Student: The target is a MerR HTH family regulatory protein from Bacteroidota, possibly just one domain of it: METEQWITVVECSRHYQIEVSFLEELGEYGLIEVVVQEEVRGLEIGQLARLEKLIRLHDDLNINIEGLDAVMHLIQKLEDVQNELSHLKNRLRLYEH

The starting nanobody, numbered sequentially, is: QVQLQESGGGLVQAGGSLRLSCAVSGSISVIISMDWYRQAPGKQRELVASLFVGGFTRYADSVKGRFTITRDNAKNTVYLQMNSLKPEDTAVYYCHAWVQLDSSGSPLEDYWGQGTQVTVSS

Computed backbone of the complex, before any changes:
């Protein structure tokens, strides 16, 4: 079993200068996954990029937690469409004279 | 053992540019963020810029729009591009990193470089 890298909620709160309550709310809304190991709550390191986007949206654009879910979904859809477009453009270039 | 090695400091005229580099080496599980601090004579060390593992950046108000922090993940190296330099930017610049040495929720530990002098003349 491979050990997953993770950071505690307390360390994450200190490092990003955000309230623990905000992290807990994000977990409750399913925007991030908060896990419990040995009675300590934390996040896998792989979730930090997602957390950073949520922090930016919340702090910089004043988007409440309910809005964050909708924005993150739309961002993912946009990225999927952009990736598909790039892929199709590359295929077209292979057949161009 | 984690080591940070800065380079790129020096003397530059006001309005000029410099690019600082900081290479991180040693046994590290993950780098959570890399930062630049500076300390001018007679002042406390202050945060200049941070780059978090997920790509998020933060800057001191005094350098926003003039300084840009970036990284090369393949080399574990962070850069600070300093444009439109002013005499008040004169300081020793320190590279700093928050790292996790072990997996599984280890506390973050911090490491400092030895500093590189940046001097901006009129």
């Amino acid at each position: 079993m491979e050990t997953e890298q993770w950071i505690t909620v307390v360390e994450c709160s200190r490092h990003y200068q955000i309230e623990v309550s905000f992290l807990e709310e994000l977990g409750e809304y399913g925007l991030i996954e908060v896990v419990v190991q040995e009675e300590v709550r934390g996040l896998e390191i792989g979730q930090l990029a997602r957390l950073e986007k949520l922090i930016r949206l919340h702090d910089d654009l004043n988007i409440n937690i309910e809005g964050l879910d909708a924005v993150m979904h739309l961002i993912q859809k946009l990225e999927d469409v952009q990736n598909e477009l790039s892929h199709l453009k590359n295929r077209l270039r292979l057949y161009e004279h | 053992q984690v080591q940070l090695q800065e380079s790129g400091g020096g003397l530059v005229q006001a309005g000029g540019s410099l690019r600082l580099s900081c290479a991180v080496s040693g046994s590290i599980s993950v780098i959570i963020s890399m930062d630049w601090y500076r300390q001018a004579p007679g002042k406390q060390r202050e945060l200049v810029a941070s780059l978090f593992v997920g790509g998020f950046t933060r800057y001191a108000d005094s350098v926003k729009g003039r300084f840009t922090i970036t990284r090369d993940n393949a080399k574990n190296t962070v850069y600070l591009q300093m444009n439109s330099l002013k005499p008040e930017d004169t300081a020793v610049y320190y590279c700093h990193a928050w790292v996790q040495l072990d997996s599984s929720g280890s506390p973050l530990e911090d490491y400092w470089g030895q500093g590189t002098q940046v001097t901006v003349s009129s």

Tutor: Every structure and outcome here is a computed prediction, not a laboratory measurement.

Student: In the first round, the binder's Gly55 goes to Tyr. Is it predicted to gain or lose affinity?

Tutor: It loses heavily, with no reliable pose predicted. Gly55, in CDR2, hydrogen-bonds through its backbone to the target's helical Glu52. That close approach may leave no room for a ring. The starting design remains our template, the best so far.

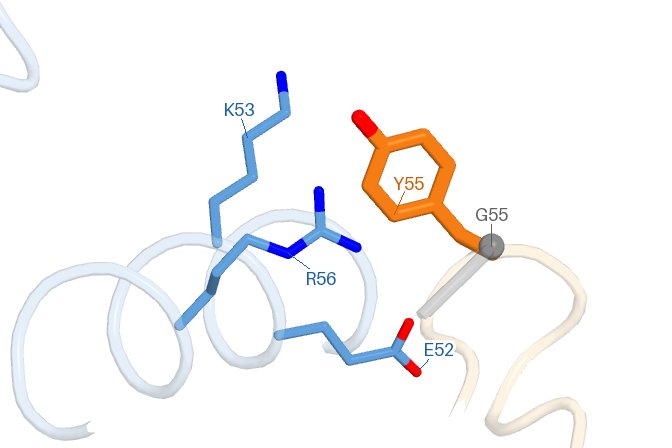
Gly55 to Tyr, overlaid on the earlier pose near target Glu52, Lys53 and Arg56, with the old residue gray, the new orange and the target blue. Here and below, any dashes link polar atoms that lie close in one sampled model; some don't hold up in repeat predictions, and the text doesn't count them.

Student: I only have budget for variants predicted to bind better. Does Ser103 to Gln qualify?

Tutor: It qualifies; predicted binding goes up, and this becomes the template. In CDR3, Ser103 rests against target Gln5, whereas Gln103 makes no lasting contact. Elsewhere, binder Ile32 gains packing on target Ile45 and Leu48, and binder Arg58 forms a salt bridge with target Asp59, although CDR3 loses hydrogen bonds to the backbone of target Trp6. The benefit may be indirect, through a shift in how the binder sits.

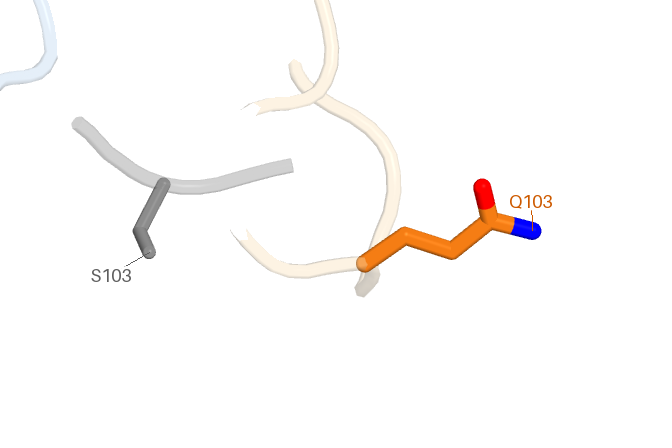
Ser103 to Gln, with the old binder overlaid on the new pose and no target residue near enough to draw.

Student: Does Ile32 to Phe improve predicted binding?

Tutor: Yes, an improvement, and we carry it forward. This CDR1 isoleucine touches target Ile45 and Leu48; phenylalanine keeps Leu48 and reaches Ile7, His15 and Tyr16. A broad ring probably fills this largely hydrophobic patch better. Binder Gln100 and Ser104 also pick up hydrogen bonds to the backbone of target Trp6.

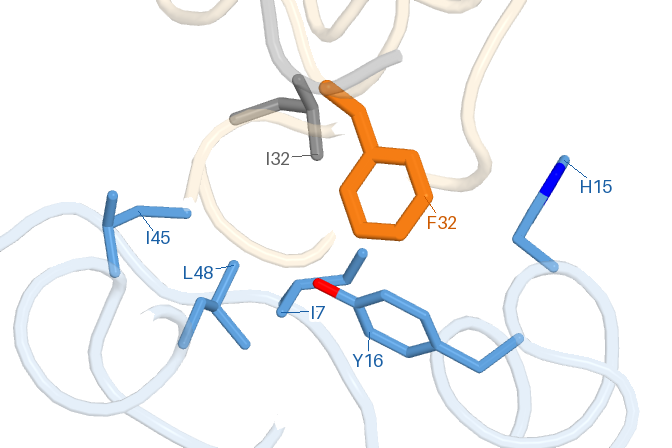
Ile32 to Phe among target Ile7, His15, Tyr16, Ile45 and Leu48.

Student: Does Phe56 to Ile gain or lose affinity?

Tutor: Neither; predicted affinity is about the same, so the template stands. Both residues at this CDR2 position pack against target Glu52 and Arg56 and keep a backbone hydrogen bond to Glu52. Isoleucine gives up target Ile55, and the binder's Arg58 salt bridge disappears, apparently at little cost.

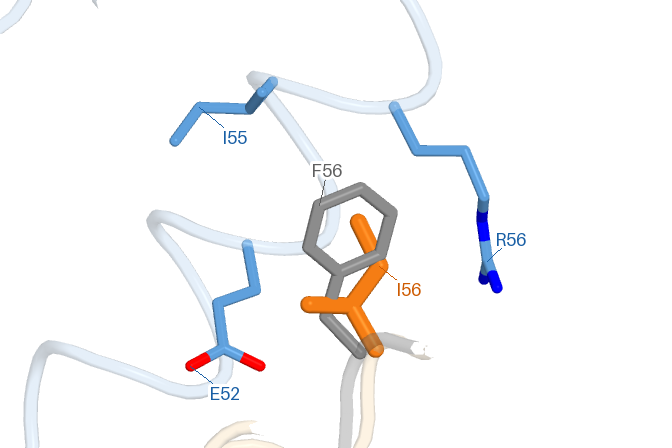
Phe56 to Ile beside target Glu52, Ile55 and Arg56.

Student: Is Gly54 to Lys worth my budget?

Tutor: It isn't; predicted binding drops sharply. Lysine keeps this CDR2 glycine's backbone hydrogen bond to target Glu52 and adds packing on Ile45, Leu48, Ala49 and Glu52, while binder Val30 loses target Ile45. Added contact need not help: a long, charged side chain may be costly to accommodate on this mostly nonpolar surface.

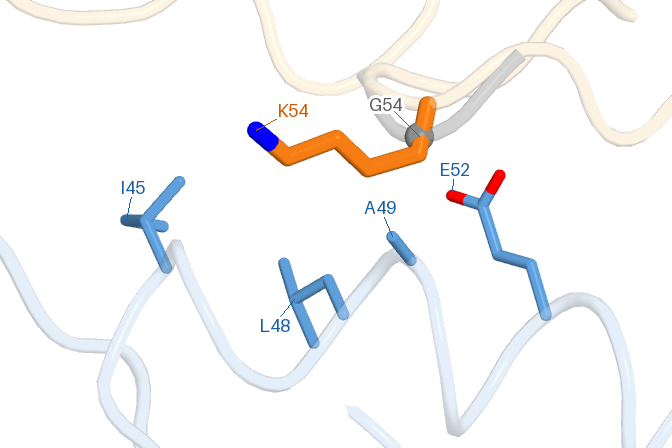
Gly54 to Lys against target Ile45, Leu48, Ala49 and Glu52.

Student: Are Phe52 to Met and Gly105 to Ala an improvement together?

Tutor: No, a large predicted regression. In CDR2, methionine packs on target Tyr16 as phenylalanine does. In CDR3, Gly105's backbone hydrogen bond with the backbone of target Trp6 gives way to simple packing by alanine. Binder Ser104 loses its hydrogen bonds to Trp6, and the Arg58 salt bridge goes too. Disturbed pairing with that target strand is a plausible cause, but we cannot separate the substitutions.

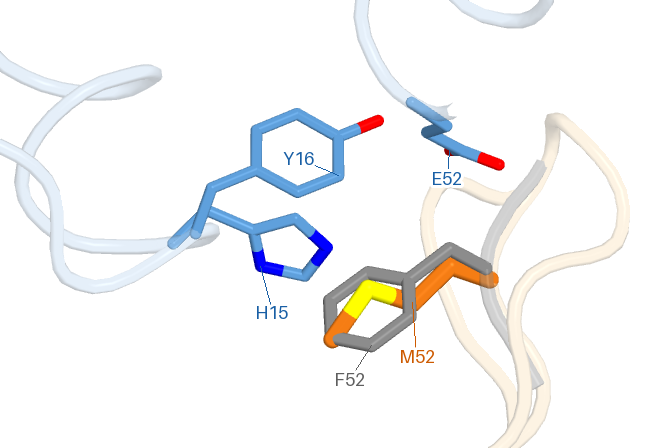
Phe52 to Met near target His15, Tyr16 and Glu52.

Student: Does Arg58 to Tyr raise or lower affinity?

Tutor: Predicted affinity falls steeply, and no dependable pose emerges. The binder's Arg58, in CDR2, hydrogen-bonds to the backbone of target Tyr16 and pairs with Asp59. Tyrosine lacks the positive charge and flexible reach that probably let arginine do both.

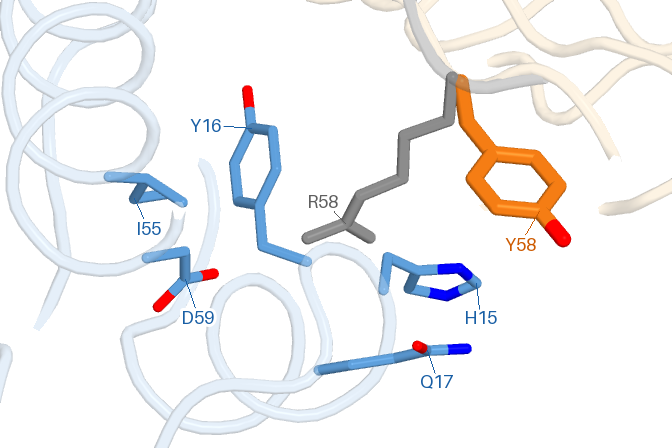
Arg58 to Tyr, overlaid on the earlier pose near target His15, Tyr16, Gln17, Ile55 and Asp59.

Student: Does Leu108 to Val earn a place in my budget?

Tutor: It doesn't; modelled binding is far weaker. This CDR3 leucine lies against target Ile7 and His15, while valine touches only Glu11. Despite some new contacts elsewhere, binder Phe32 loses target Tyr16 and Ser104 loses its bonds to target Trp6. Valine seems too short to reach leucine's partners.

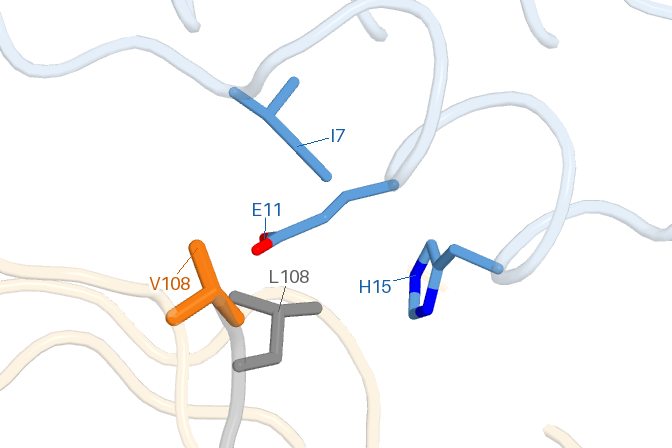
Leu108 to Val near target Ile7, Glu11 and His15.

Student: Does Phe32 to Ser represent an improvement?

Tutor: No, a severe predicted regression, with no trustworthy placement of the binder. A small polar serine presumably cannot replace the ring's packing on target Ile7, His15, Tyr16 and Leu48. That fits the earlier gain from enlarging isoleucine here.

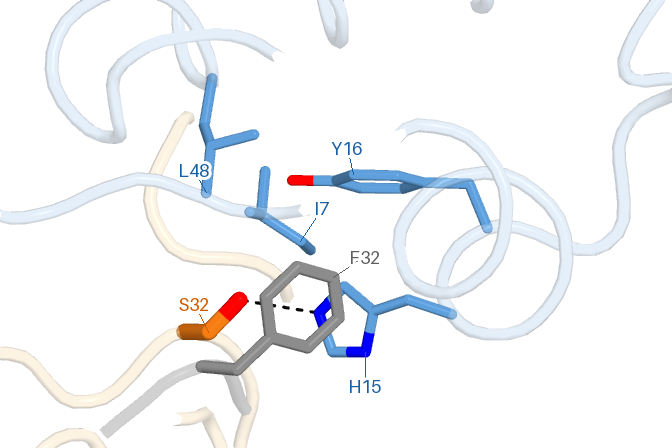
Phe32 to Ser with target Ile7, His15, Tyr16 and Leu48.

Student: Does Phe56 to Tyr gain or lose affinity?

Tutor: Neither; computed affinity hardly moves, so Phe56 stays. Tyrosine keeps the contacts with target Glu52, Ile55 and Arg56, and adds packing and a hydrogen bond with Asp60. That bond may do little more than replace bonds to water.

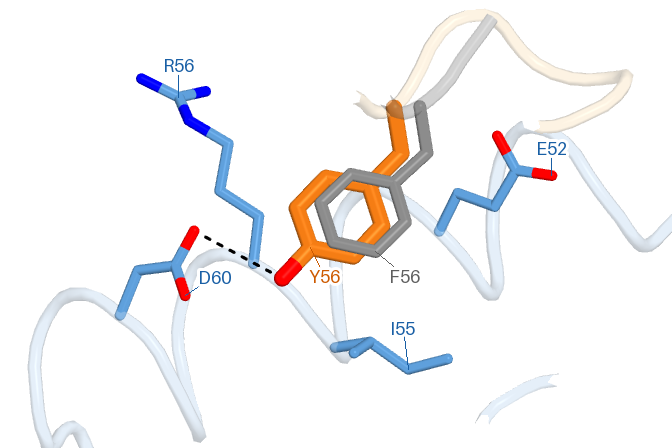
Phe56 to Tyr beside target Glu52, Ile55, Arg56 and Asp60.

Student: Should I spend on Phe52 to Tyr?

Tutor: No; predicted binding is essentially flat. Either ring packs on target Tyr16, and the added hydroxyl finds no partner on the target. The binder's Arg58 salt bridge is lost, again with little apparent effect.

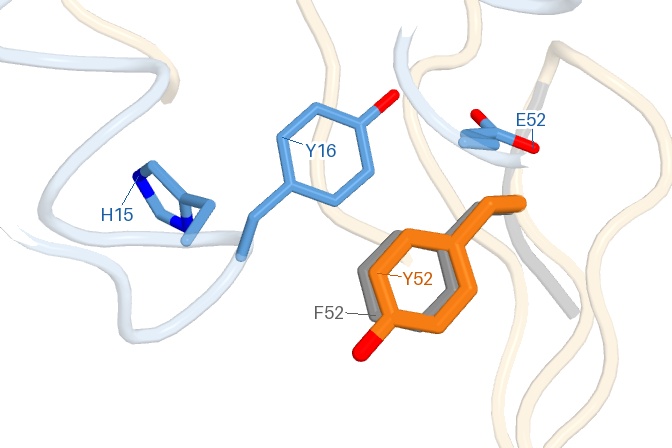
Phe52 to Tyr near target His15, Tyr16 and Glu52.

Student: Do Val53 to Ile and Phe56 to Leu improve binding together?

Tutor: Yes, a predicted improvement, and both enter the template. In CDR2, Ile53 packs on target Leu48 just as valine does. Leu56 keeps the packing and backbone bond with target Glu52 but trades Ile55 and Arg56 for Tyr16. The pair may fit the hydrophobic surface more snugly, though neither can be credited alone.

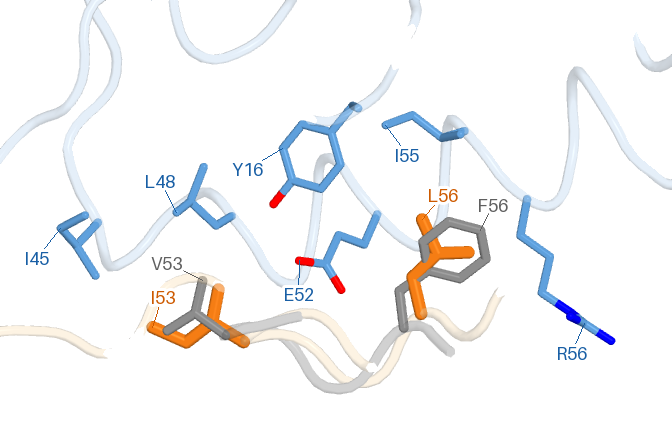
Val53 to Ile and Phe56 to Leu with target Tyr16, Ile45, Leu48, Glu52, Ile55 and Arg56.

Student: Which way does affinity go with Phe52 to Leu?

Tutor: It is predicted to fall. Leucine still touches target Tyr16, but binder Leu56 loses its own contact there, and Arg58 loses its salt bridge. An aromatic ring at binder position 52 may support its neighbors better.

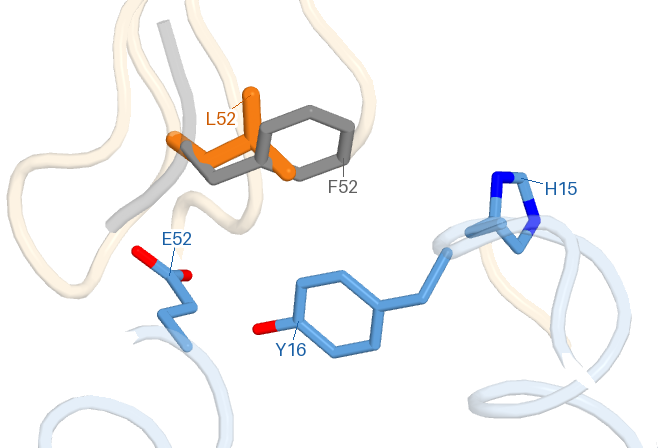
Phe52 to Leu near target His15, Tyr16 and Glu52.

Student: Does Arg58 to Met qualify for funding?

Tutor: It doesn't; predicted binding plunges and the pose becomes uncertain. Methionine is long and flexible, but cannot reproduce arginine's bonds to target Asp59 and the Tyr16 backbone. Since other variants lose the salt bridge harmlessly, the backbone hydrogen bond may matter more.

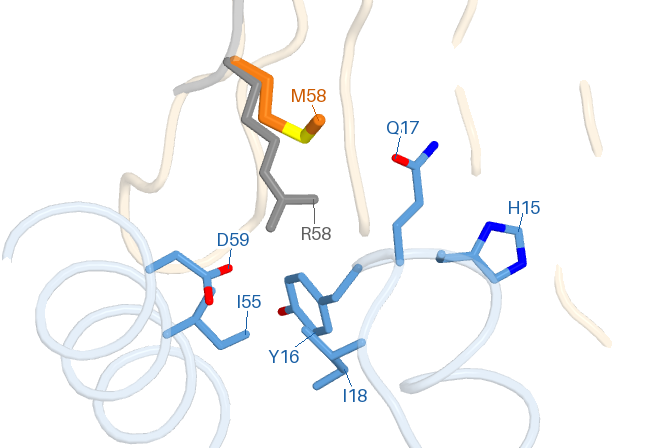
Arg58 to Met, overlaid on the earlier pose near target His15, Tyr16, Gln17, Ile18, Ile55 and Asp59.

Student: Is Gly54 to Asp an improvement?

Tutor: No, a major predicted regression, with no convincing pose. Aspartate would put negative charge where glycine's backbone bonds to the acidic target Glu52. But positive lysine also fares badly, so tight space or a need for glycine's backbone flexibility explains both better than repulsion does.

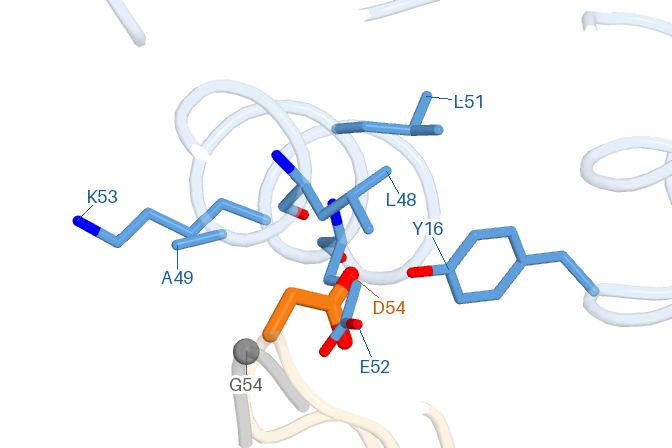
Gly54 to Asp, overlaid on the earlier pose near target Tyr16, Leu48, Ala49, Leu51, Glu52 and Lys53.

Student: On the current template, does Phe52 to Tyr gain or lose affinity?

Tutor: Neither; expected affinity is about the same, so Phe52 stays. Tyrosine keeps the packing on target Tyr16 and this time hydrogen-bonds to the backbone of His15. The ring seems to matter more than the hydroxyl.

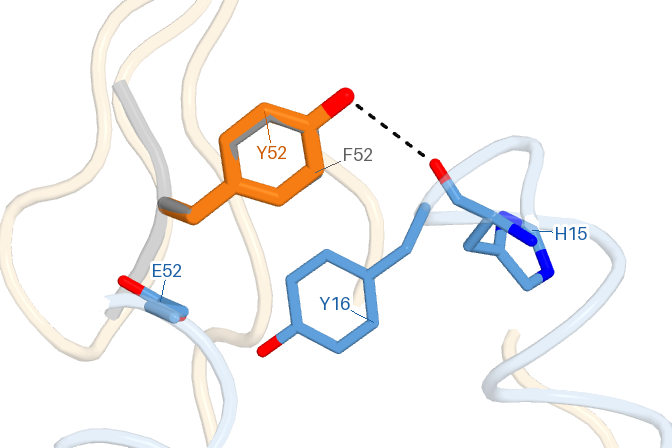
Phe52 to Tyr with target His15, Tyr16 and Glu52.

Student: Does Leu108 to Phe make my budget?

Tutor: It doesn't; predicted binding goes down. Phenylalanine keeps target Ile7 but loses leucine's packing on His15 and backbone hydrogen bond to Glu11. Binder Gln100 also loses its bond to target Trp6. With smaller valine faring poorly too, this site appears to select for leucine's shape.

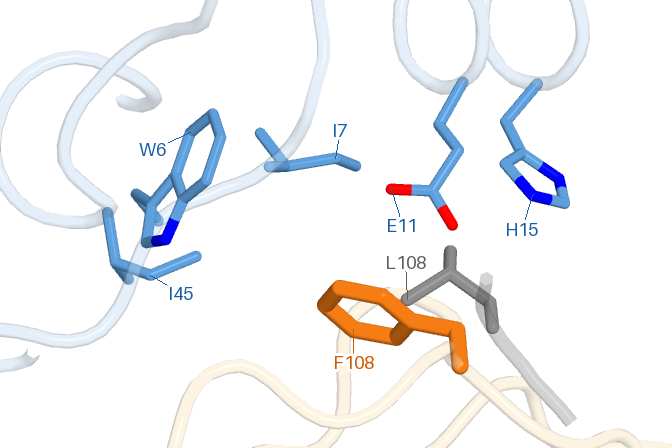
Leu108 to Phe among target Trp6, Ile7, Glu11, His15 and Ile45.

Student: Which design comes out best overall?

Tutor: The template carrying Ile32 to Phe, Val53 to Ile, Phe56 to Leu and Ser103 to Gln. It is predicted to bind far better than the start, with a confidently modelled interface: QVQLQESGGGLVQAGGSLRLSCAVSGSISVIFSMDWYRQAPGKQRELVASLFIGGLTRYADSVKGRFTITRDNAKNTVYLQMNSLKPEDTAVYYCHAWVQLDQSGSPLEDYWGQGTQVTVSS

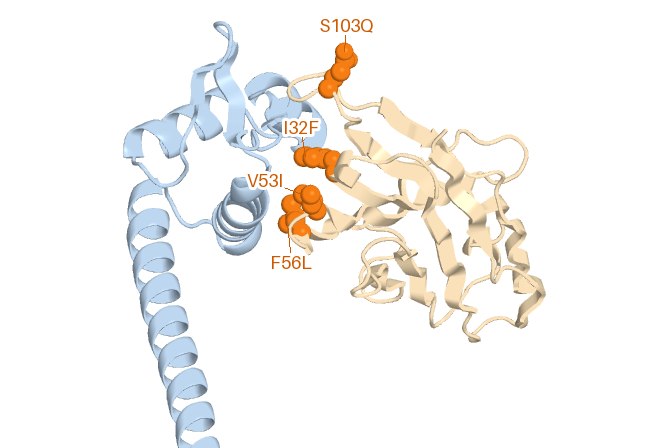
The final complex, with the target pale blue, the binder pale orange and the substituted side chains as orange spheres.

Student: What does this target want from a binder?

Tutor: The predictions favor well-fitted hydrophobic side chains: phenylalanine at binder position 32 against target Ile7, His15, Tyr16 and Leu48, phenylalanine or tyrosine at 52 against Tyr16, and leucine at 108 against Ile7 and His15. Binder position 56 tolerates several bulky residues, and Leu56 with Ile53 is the best combination tried.

They also favor keeping the polar anchors: binder Gly54 and Gly55 bonding to target Glu52, Arg58 reaching the target's Tyr16 backbone and Asp59, and Gln100, Ser104 and Gly105 bonding to target Trp6. Glutamine is preferred to serine at binder position 103, though it has no steady contact.

They disfavor adding side chains at the CDR2 glycines, replacing Arg58 with an uncharged residue, shrinking position 32 or resizing Leu108. An extra hydrogen bond from a tyrosine at 52 or 56 brings no predicted gain.